# Minibinder against a putative competence-damage inducible protein: trials at the interface

The surface covered here is a strand of the target flanked by two of its helices. The strand offers aromatic side chains and an open backbone edge; the helices add acidic, polar and small greasy residues. The target is a putative competence-damage inducible protein from an Erysipelotrichaceae bacterium, and the binder is a minibinder of 89 residues. Every structure and every binding outcome below is computed, and none has been measured.

Target sequence: MNAKELSAIFRSSGRTLGAIESLTGGLFCETITSVPGASHFFKGGIVTYMTEEKVRLLNISYEEVDKYGVVSEQIASLMASRGARMLSTDYCVSFTGNAGPETMEGKPVGTVYIGFYCYNKVSVYHFELKGTRDEIRKECVNRAIDILAQLISTNN

Starting binder sequence: MLERLRAIFAGVPSVPITNFDVDGEVIETITFRPLKGKDKGKVKITIGDASATVTEDEMLAIHAVLDALSAESEKRFLRELRELLRRQQ

The two are predicted to dock like this:
Amino acid sequence: MNAKELSAIFRSSGRTLGAIESLTGGLFCETITSVPGASHFFKGGIVTYMTEEKVRLLNISYEEVDKYGVVSEQIASLMASRGARMLSTDYCVSFTGNAGPETMEGKPVGTVYIGFYCYNKVSVYHFELKGTRDEIRKECVNRAIDILAQLISTNN
Amino acid sequence: MLERLRAIFAGVPSVPITNFDVDGEVIETITFRPLKGKDKGKVKITIGDASATVTEDEMLAIHAVLDALSAESEKRFLRELRELLRRQQ
């Protein structure tokens, strides 16, 4: 599945998409908007790269960050649900994790969590990816595209 | 359809999926682990301490059901699935 095919599915469905990115740094948003016509379904994205931006922009508490860490299914879930609310989208994808080269929160390079909000629930996928920093970031985006295509096909 | 689902799980040792309800509470974590060697084409599914080996087609069906269910129906489905897996151990 590629961004062009995902765009066609979203446009035909009438549903909207938003994104909250951390480790991917805007790469998902760039990938989606590179396809002409993205404005018909993609409402936008926010890069909450530093911890304080997750707190400031998404109203995630420092207590939640301290309890779970930012590389966690819990924070990925909050990013997706708060993103969907802020952007007023039917779907929202979130990305948090460690692209390297250093470990983060005791988690190895390649530990990533990708959250998917739709229909008042969030599913968070945990991957242990291999590769360089660039390869890990691209793989996050590629897997998110495949999962979004599956979710929208199932839920019409 | 099956190629897309295979891609989601390809090239990693396992994929834990944690589902959260509207209140931010964890519903459950289900882990899919594609198997190798003589068991290629099969998947180990784990929920809590319960696990069983299923075919890729069975795994895809379970995943599709999870995608389609509301948070409330999903809680019941996962509870029943866990019990079924436990009996298979």
């Amino acid at each position: 599945m590629n961004a062009k095919e995902l765009s066609a599915i979203f446009r035909s469905s009438g549903r909207t998409l938003g994104a909250i990115e951390s480790l991917t740094g805007g790469l998902f948003c760039e990938t989606i908007t590179s396809v002409p016509g993205a404005s018909h379904f993609f409402k936008g994205g926010i890069v909450t790269y530093m911890t304080e931006e997750k707190v400031r922009l998404l109203n995630i508490s420092y207590e939640e960050v301290d309890k779970y860490g930012v590389v966690s299914e819990q924070i990925a879930s909050l990013m997706a649900s708060r993103g969907a609310r802020m952007l007023s989208t039917d779907y929202c994808v979130s990305f948090t994790g460690n692209a390297g080269p250093e470990t983060m929160e005791g988690k190895p390079v390649g530990t990533v969590y990708i959250g998917f909000y739709c229909y008042n629930k969030v599913s968070v996928y945990h991957f242990e990816l291999k590769g360089t920093r660039d390869e890990i970031r691209k793989e996050c985006v590629n897997r998110a595209i495949d999962i979004l295509a599956q979710l929208i096909s199932t839920n019409n | 359809m099956l190629e897309r689902l295979r891609a989601i799980f390809a090239g990693v040792p396992s994929v834990p999926i944690t589902n959260f309800d509207v209140d931010g509470e964890v519903i459950e974590t289900i882990t899919f682990r594609p198997l190798k060697g003589k068991d290629k084409g099969k998947v180990k599914i784990t929920i809590g301490d319960a696990s069983a080996t299923v075919t890729e087609d069975e795994m895809l069906a379970i995943h599709a059901v999870l995608d389609a269910l509301s948070a409330e129906s999903e809680k019941r489905f996962l509870r029943e699935l866990r019990e079924l897996l436990r009996r298979q151990q």

The covered target strand runs from Lys121 to Leu129. The binder's first strand pairs with it, backbone to backbone: Pro16 with the target's His126, Thr18 with Val124, Phe20 with Val122. Binder Phe20 also packs against the target helix holding Glu73, Gln74 and Ser77. Binder helix 1 lies by the target's last helix, where Arg4 and Ile8 meet Asp146, Ile147 and Gln150. Binder helix 2 reaches Tyr125, Leu151 and Thr154, and Glu74 on helix 3 forms a salt bridge with the target's Lys121.

Each trial edits the running best, which at first is the starting design.

## Trial 1: Pro13 to Met, His63 to Glu

Pro13, in a binder loop, only grazes the target's Glu128. His63, on helix 2, hydrogen-bonds to the target's Tyr125. The edits bring in a flexible, greasy side chain and a negative charge.

The pair ranks far lower than the running best, which stays unchanged. The model no longer settles on a trustworthy placement, so there are no new contacts to read. Glutamate replaces an aromatic ring beside Tyr125, which may hurt, but the two edits cannot be separated.

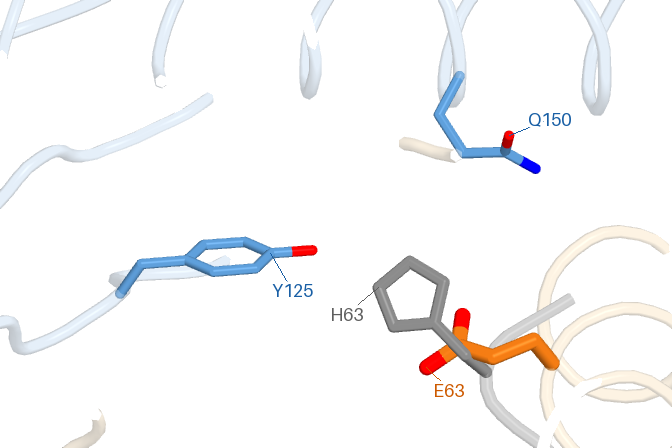
His63 to Glu, laid onto the earlier design's pose: old side chain gray, new one orange, and the target's Tyr125 and Gln150 blue. Here and below, any dashes link polar atoms that lie close in one sampled model; some don't hold up in repeat predictions, and the text doesn't count them.

## Trial 2: Met1 to Ile, Ile17 to Val

Met1 lightly touches the target's Gln150. Ile17, in the binder's first strand, packs on the target's Tyr125. Both edits keep the side chains greasy, and valine is slightly smaller than isoleucine.

Together they are predicted to destabilize the complex severely, and neither is kept. Again the modelled placement is unreliable. Valine may fill less space against Tyr125, though that is a small change for so large a drop, and Met1 changes too.

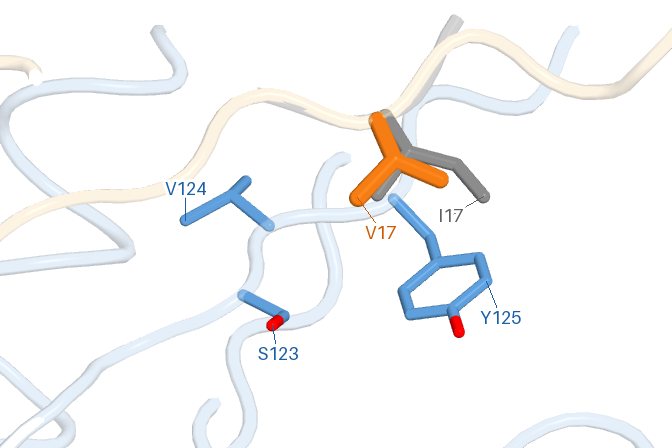
Ile17 to Val, with the target's Ser123, Val124 and Tyr125.

## Trial 3: Ala64 to Ile

Ala64 sits on binder helix 2, at the rim of the interface, with only slight contact to the target's Thr154. The edit gives it a much larger greasy side chain.

This design ranks higher and becomes the running best, so Ile64 is carried forward. The contacts do not explain the gain: Ile64 touches Thr154 as lightly as alanine did, and binder Leu5 loses its packing on the target's Gln150.

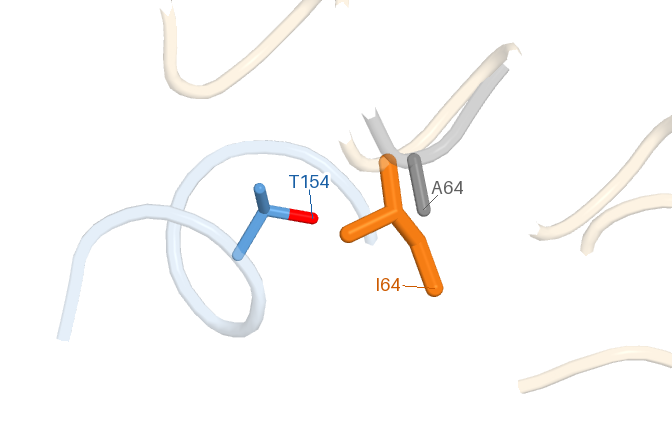
Ala64 to Ile, with the target's Thr154.

## Trial 4: Val12 to Ala

Val12 is in the loop before the binder's first strand and packs on the target's Phe127. Alanine is also greasy but smaller.

The edit is predicted to be harmful, and Val12 stays. Ala12 loses Phe127 and only brushes the target's Arg143. Binder Leu5, Asn19 and Ile27 gain packing on Gln150, Ser123 and Lys121, yet this does not make up the difference. The likely reason is alanine's smaller size beside a large aromatic ring.

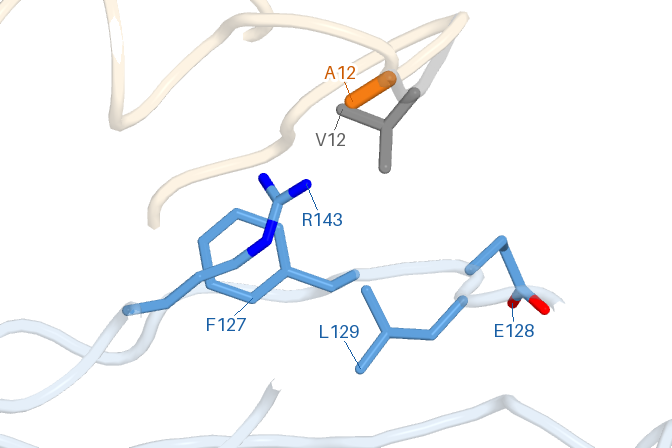
Val12 to Ala, with the target's Phe127, Glu128, Leu129 and Arg143.

## Trial 5: Phe20 to Glu

Phe20 packs on the target's Glu73, Gln74, Ser77 and Val124 while its backbone pairs with Val122. The edit swaps a large aromatic side chain for a charged one.

The variant ranks far lower, and Phe20 is retained. No dependable placement remains. Glutamate probably suits this site badly, since it gives up the ring and puts a negative charge near the target's own Glu73.

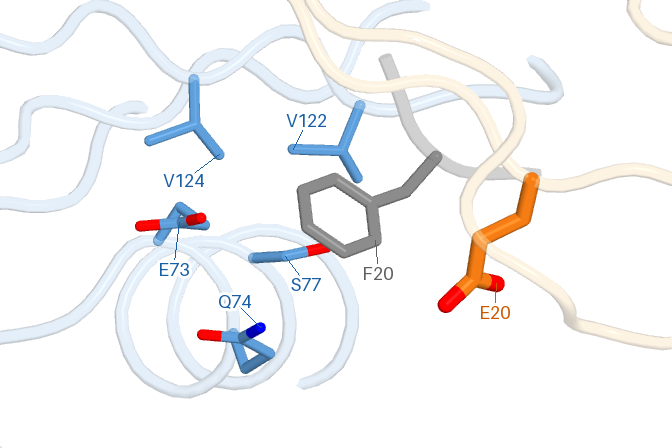
Phe20 to Glu, laid onto the earlier design's pose, with the target's Glu73, Gln74, Ser77, Val122 and Val124.

## Trial 6: Ala7 to Asp, Thr18 to Lys

Ala7, on binder helix 1, lies lightly against the target's Arg143 and Asp146. Thr18, in strand 1, packs on Glu73 and pairs through its backbone with Val124. One edit adds a negative charge, the other a positive one.

Predicted binding suffers heavily, and the running best stands. The model gives no placement it can trust. Lys18 has an opposite charge to the target's Glu73, so simple attraction does not predict this result. Asp7 could be repelled by Asp146 but attracted by Arg143, and the trial cannot say which edit does the damage.

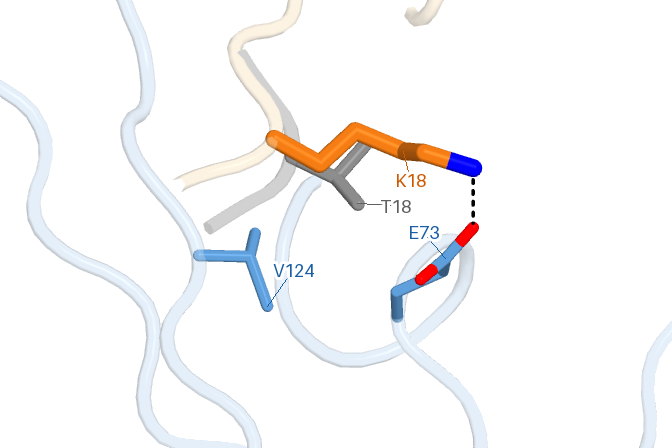
Thr18 to Lys, with the target's Glu73 and Val124.

## Trial 7: Ile8 to Phe, Val22 to Ile

Ile8, on binder helix 1, packs on the target's Tyr125, Asp146 and Ile147, and its backbone bonds to Arg143. Val22, in the loop after strand 1, packs on Asn120 and pairs with it through the backbone. Both edits add bulk.

The pair is predicted to be strongly harmful and is dropped. Phe8 keeps Tyr125, Ile147 and the bond to Arg143 but loses Asp146, while Ile22 keeps its contacts. Nearby, binder Arg4 gives up Asp146, Ala149 and its hydrogen bond to Gln150, and packs on Met1 instead. The larger ring at position 8 may crowd this end of the interface.

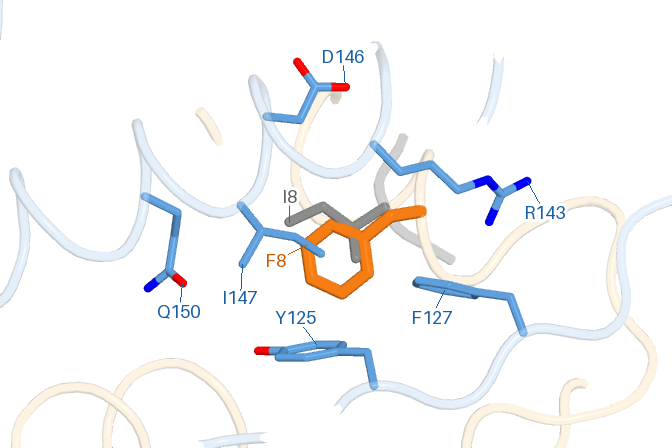
Ile8 to Phe, with the target's Tyr125, Phe127, Arg143, Asp146, Ile147 and Gln150.

## Trial 8: Arg4 to Phe, Ile17 to Phe

Arg4, on binder helix 1, packs on the target's Asp146, Ala149 and Gln150 and hydrogen-bonds to Gln150. Ile17 packs on Tyr125. Two aromatic rings replace them.

This double edit ranks far lower, so both original residues remain. The modelled placement is again unreliable. Phe4 cannot offer arginine's positive charge to Asp146, and Phe17 is bulkier than isoleucine. Either could contribute.

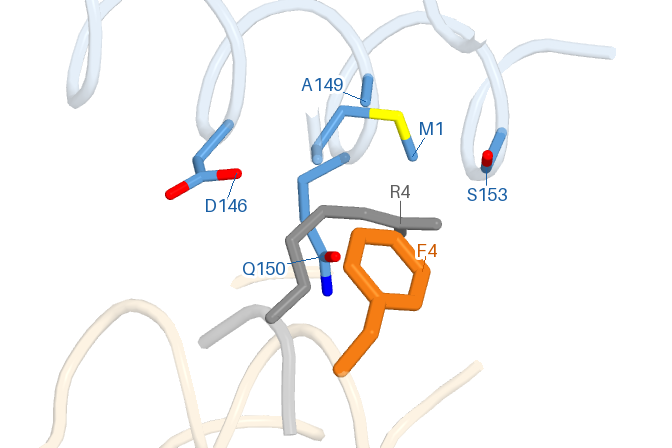
Arg4 to Phe, laid onto the earlier design's pose, with the target's Met1, Asp146, Ala149, Gln150 and Ser153.

## Trial 9: Pro16 to Ala, Ser70 to Asp

Pro16, in the binder's first strand, packs on the target's His126 and pairs with it through the backbone. Ser70, in the loop between helices 2 and 3, has no steady contact with the target. The edits bring a smaller residue and a negative charge.

The two are predicted to stabilize the complex, and both join the running best. Ala16 keeps the backbone pairing but no longer packs on His126, and Asp70 still has no steady contact. Binder Arg4 now packs on the target's Met1 and loses its hydrogen bond to Gln150, while Leu5 regains Gln150. These shifts do not clearly explain the gain, and the credit cannot be divided.

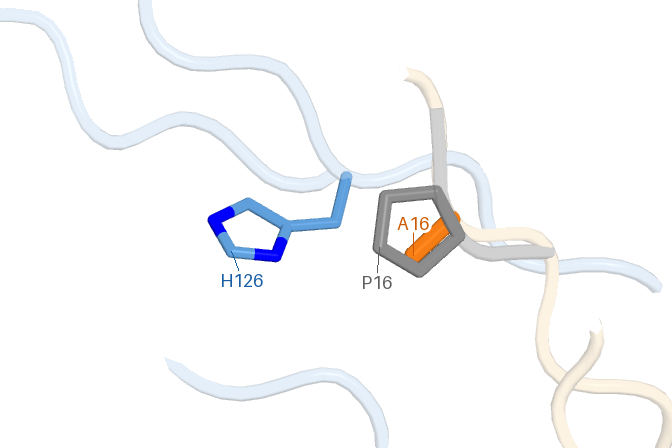
Pro16 to Ala, with the target's His126.

## Trial 10: Val12 to Gln

Val12 still packs on the target's Phe127. Glutamine is longer and polar.

The edit is predicted to destabilize the complex greatly, and the running best keeps Val12. On paper the contacts grow: Gln12 packs on Phe127 and Arg143, and its side chain hydrogen-bonds to the backbone of Glu128. Binder Arg4 loses Met1. Extra contacts evidently do not guarantee a better rank; a polar side chain may simply suit Phe127 less well than a greasy one.

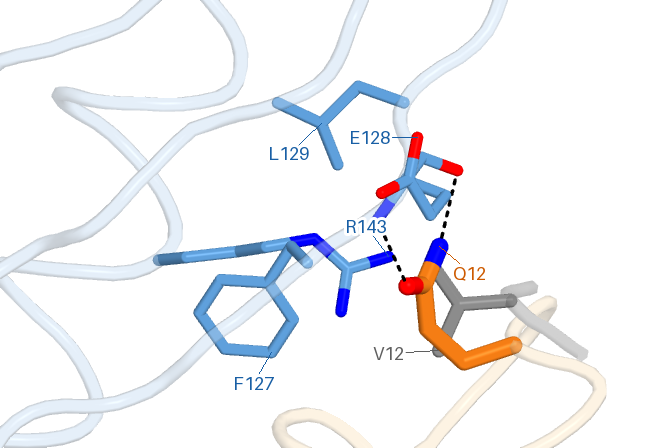
Val12 to Gln, with the target's Phe127, Glu128, Leu129 and Arg143.

## Trial 11: Arg4 to Met, Leu69 to Gln

In the running best, Arg4 packs on the target's Met1. Leu69, in the loop after binder helix 2, bonds through its backbone to Lys121. One edit removes a charge, and the other makes a greasy residue polar.

The result ranks lower, and neither edit is kept. Met4 packs on Ala149 and Gln150. Gln69 packs on Tyr119 and Asn155, its backbone now bonding to Asn155 instead of Lys121. Losing arginine's charge near Asp146 may matter, but the edit at position 69 clouds the picture.

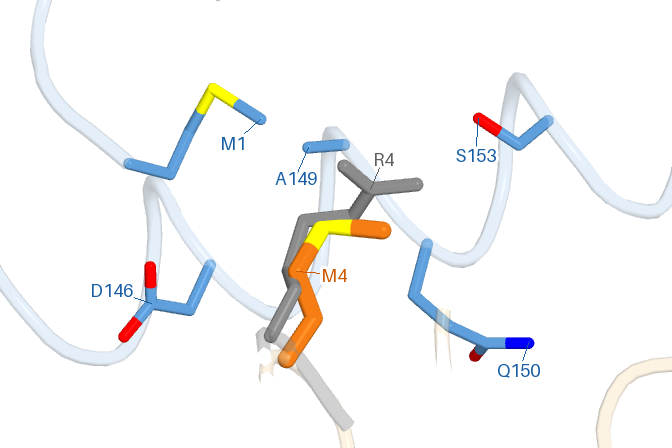
Arg4 to Met, with the target's Met1, Asp146, Ala149, Gln150 and Ser153.

## Trial 12: Leu69 to Arg

Leu69 is edited alone here. Its backbone bond to the target's Lys121 is the contact at stake, and arginine adds length and positive charge.

The edit is predicted to be harmful, and Leu69 stays. Arg69 packs on Tyr119 and Asn155 and bonds to Asn155 through both backbone and side chain, but the bond to Lys121 is gone. Binder Arg4 and Asn19 also gain contacts. The tally therefore does not account for the drop; a second positive charge near Lys121 is one possible cost.

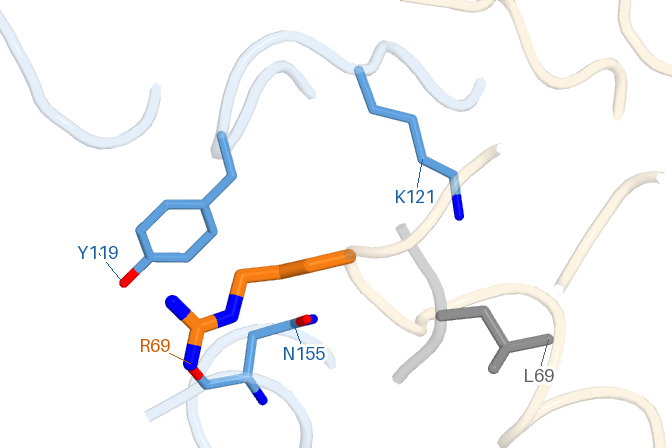
Leu69 to Arg, with the target's Tyr119, Lys121 and Asn155.

## Trial 13: Phe20 to Val

Phe20 packs on the target's Glu73, Gln74, Ser77, Val122 and Val124. Valine is greasy too, but much smaller and not aromatic.

This variant ranks lower, leaving the running best as it was. Val20 keeps the backbone pairing with Val122, yet its side chain packs only on Ser77. It is probably too small to cover what phenylalanine covers.

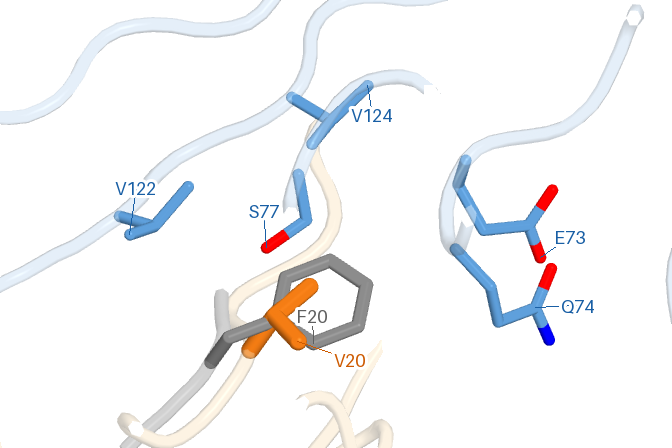
Phe20 to Val, with the target's Glu73, Gln74, Ser77, Val122 and Val124.

## Trial 14: His63 to Trp, Glu74 to Trp

His63 hydrogen-bonds to the target's Tyr125, and Glu74, on binder helix 3, holds its salt bridge with Lys121. Both become the largest aromatic residue.

Together they are predicted to destabilize the complex, and they are set aside. Trp63 keeps the bond to Tyr125 and adds packing on Gln150; Trp74 packs on Lys121 and Val122. Elsewhere, binder Ile8 trades Tyr125 for Phe127. The contacts do not reveal which edit costs more, or why.

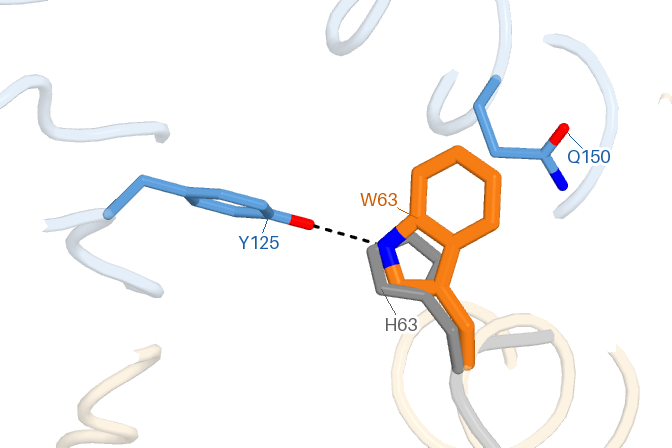
His63 to Trp, with the target's Tyr125 and Gln150.

## Trial 15: Leu66 to Phe, Leu69 to Phe

Leu66, near the end of binder helix 2, and Leu69, in the following loop, both bond through their backbones to the target's Lys121. The edits exchange two greasy side chains for larger aromatic ones.

The pair ranks lower and is not adopted. Both backbone bonds survive, and binder Asn19 even gains packing on Ser123. Nothing in the contacts explains the loss.

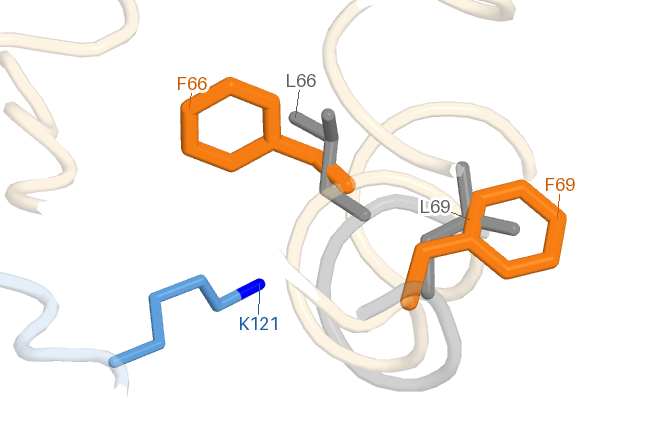
Leu66 to Phe and Leu69 to Phe, with the target's Lys121.

## Trial 16: Thr18 to Leu, Phe20 to Leu

Thr18 packs on the target's Glu73 and pairs with Val124; Phe20 covers Glu73, Gln74, Ser77, Val122 and Val124. Leucine makes position 18 greasier and position 20 smaller and non-aromatic.

The double edit is predicted to be severely harmful, and the running best is untouched. The binder shifts on the target. Leu18 now pairs with Val122, while Leu20 pairs with Asn120 and packs on Tyr117 and Asn120. Binder Ile8 and Ala10 lose their backbone bonds to Arg143. Losing the ring at position 20 may loosen the original placement, though Leu18 could share the blame.

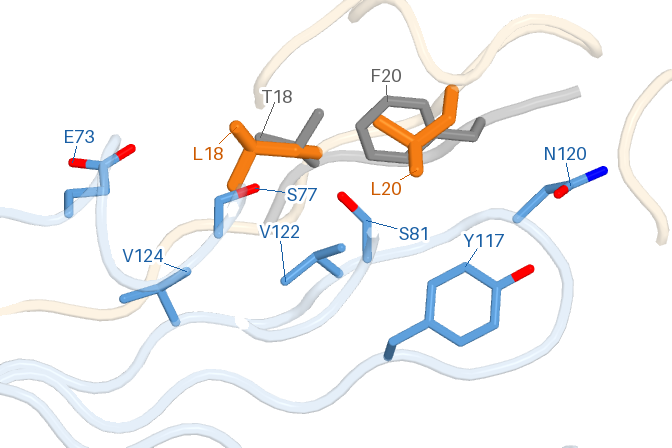
Phe20 to Leu and Thr18 to Leu, with the old binder laid onto the new pose and the target's Glu73, Ser77, Ser81, Tyr117, Asn120, Val122 and Val124.

## Trial 17: Gly11 to Thr, Ala16 to Phe

Gly11, in the loop before strand 1, lightly touches the target's Arg143. Ala16 pairs through its backbone with His126. Both edits add size, the second a great deal.

This version ranks far lower, and neither edit is carried forward. The binder shifts again. Thr11 gains a hydrogen bond to Arg143, and Phe16 packs on Glu73 and Val124 but pairs with Val124 rather than His126. The backbone bonds from binder Ile8 and Ala10 to Arg143 disappear. A large ring at position 16 probably does not fit the original placement, although Thr11 may contribute.

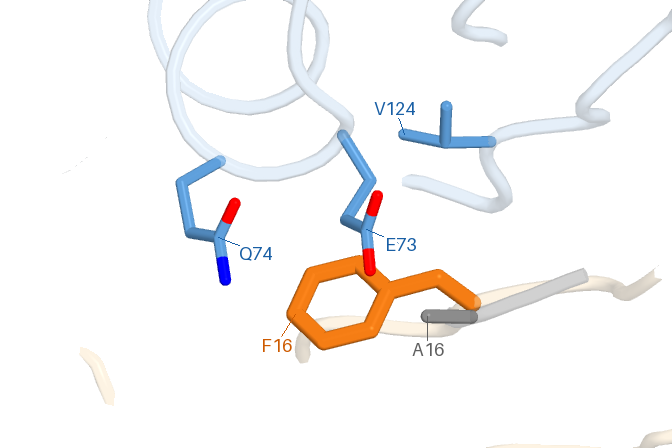
Ala16 to Phe, with the old binder laid onto the new pose and the target's Glu73, Gln74 and Val124.

## Trial 18: Ile45 to Val, Glu74 to Arg

Ile45, in the binder's third strand, has no steady contact with the target. Glu74 forms the salt bridge with Lys121, and arginine reverses its charge.

The pair is predicted to be helpful, and both edits enter the running best. Val45 still has no steady contact. Arg74 packs on Lys121 despite the like charges. Binder His63 adds packing on Tyr125 and Asp67 a backbone bond to Lys121, while Asn19, Val22 and Leu66 each lose a contact. Charge alone would suggest the opposite result, so the reason stays open, as does each edit's share.

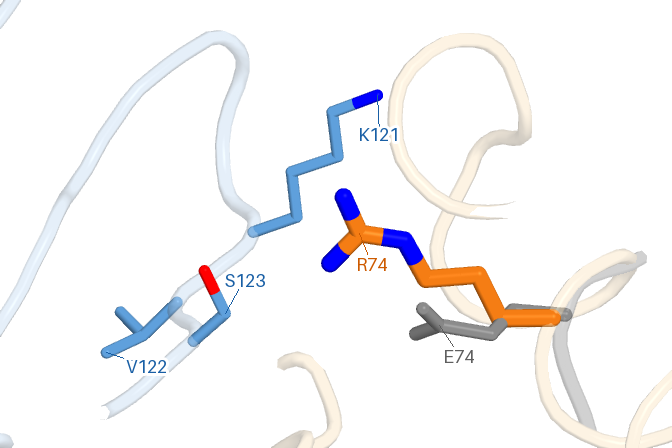
Glu74 to Arg, with the target's Lys121, Val122 and Ser123.

## The best design overall

The design from trial 18 is the best of the series and ranks far higher than the starting design. It carries Ala64 to Ile, Pro16 to Ala, Ser70 to Asp, Ile45 to Val and Glu74 to Arg, and its predicted interface is confident.

Final binder sequence: MLERLRAIFAGVPSVAITNFDVDGEVIETITFRPLKGKDKGKVKVTIGDASATVTEDEMLAIHIVLDALDAESRKRFLRELRELLRRQQ

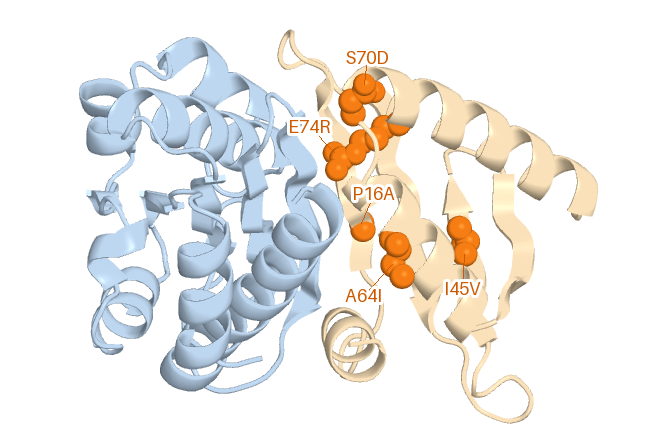
The whole final complex, target pale blue and binder pale orange, with the side chains that differ from the start as orange spheres.

## What this target wants from a binder

The predictions favor a binder strand that keeps its backbone pairing with the target's His126, Val124 and Val122, through positions 16, 18 and 20. Both trials that move this pairing rank far lower.

Position 20 gives the clearest lesson: a large aromatic side chain is favored against the target's Glu73, Gln74, Ser77 and neighboring valines. Glutamate and valine each fail alone, and leucine fails alongside another edit. Position 12 favors a mid-sized greasy residue beside Phe127, since alanine and glutamine both rank lower alone.

Other lessons are less certain because edits came together. Alanine is favored at position 16 and phenylalanine is not. Isoleucine is favored at positions 8 and 17, by Tyr125, over the alternatives tried. Arginine at position 4, threonine at 18 and histidine at 63 also outlast their replacements. Leucine at 69 is better supported, because arginine there ranks lower by itself.

At the rim, isoleucine at position 64 helps on its own, while arginine at 74 is favored only in company with valine at 45. What to avoid, on these predictions, is charge or lost bulk at position 20, polarity at position 12, and trusting a longer list of contacts to mean a better binder.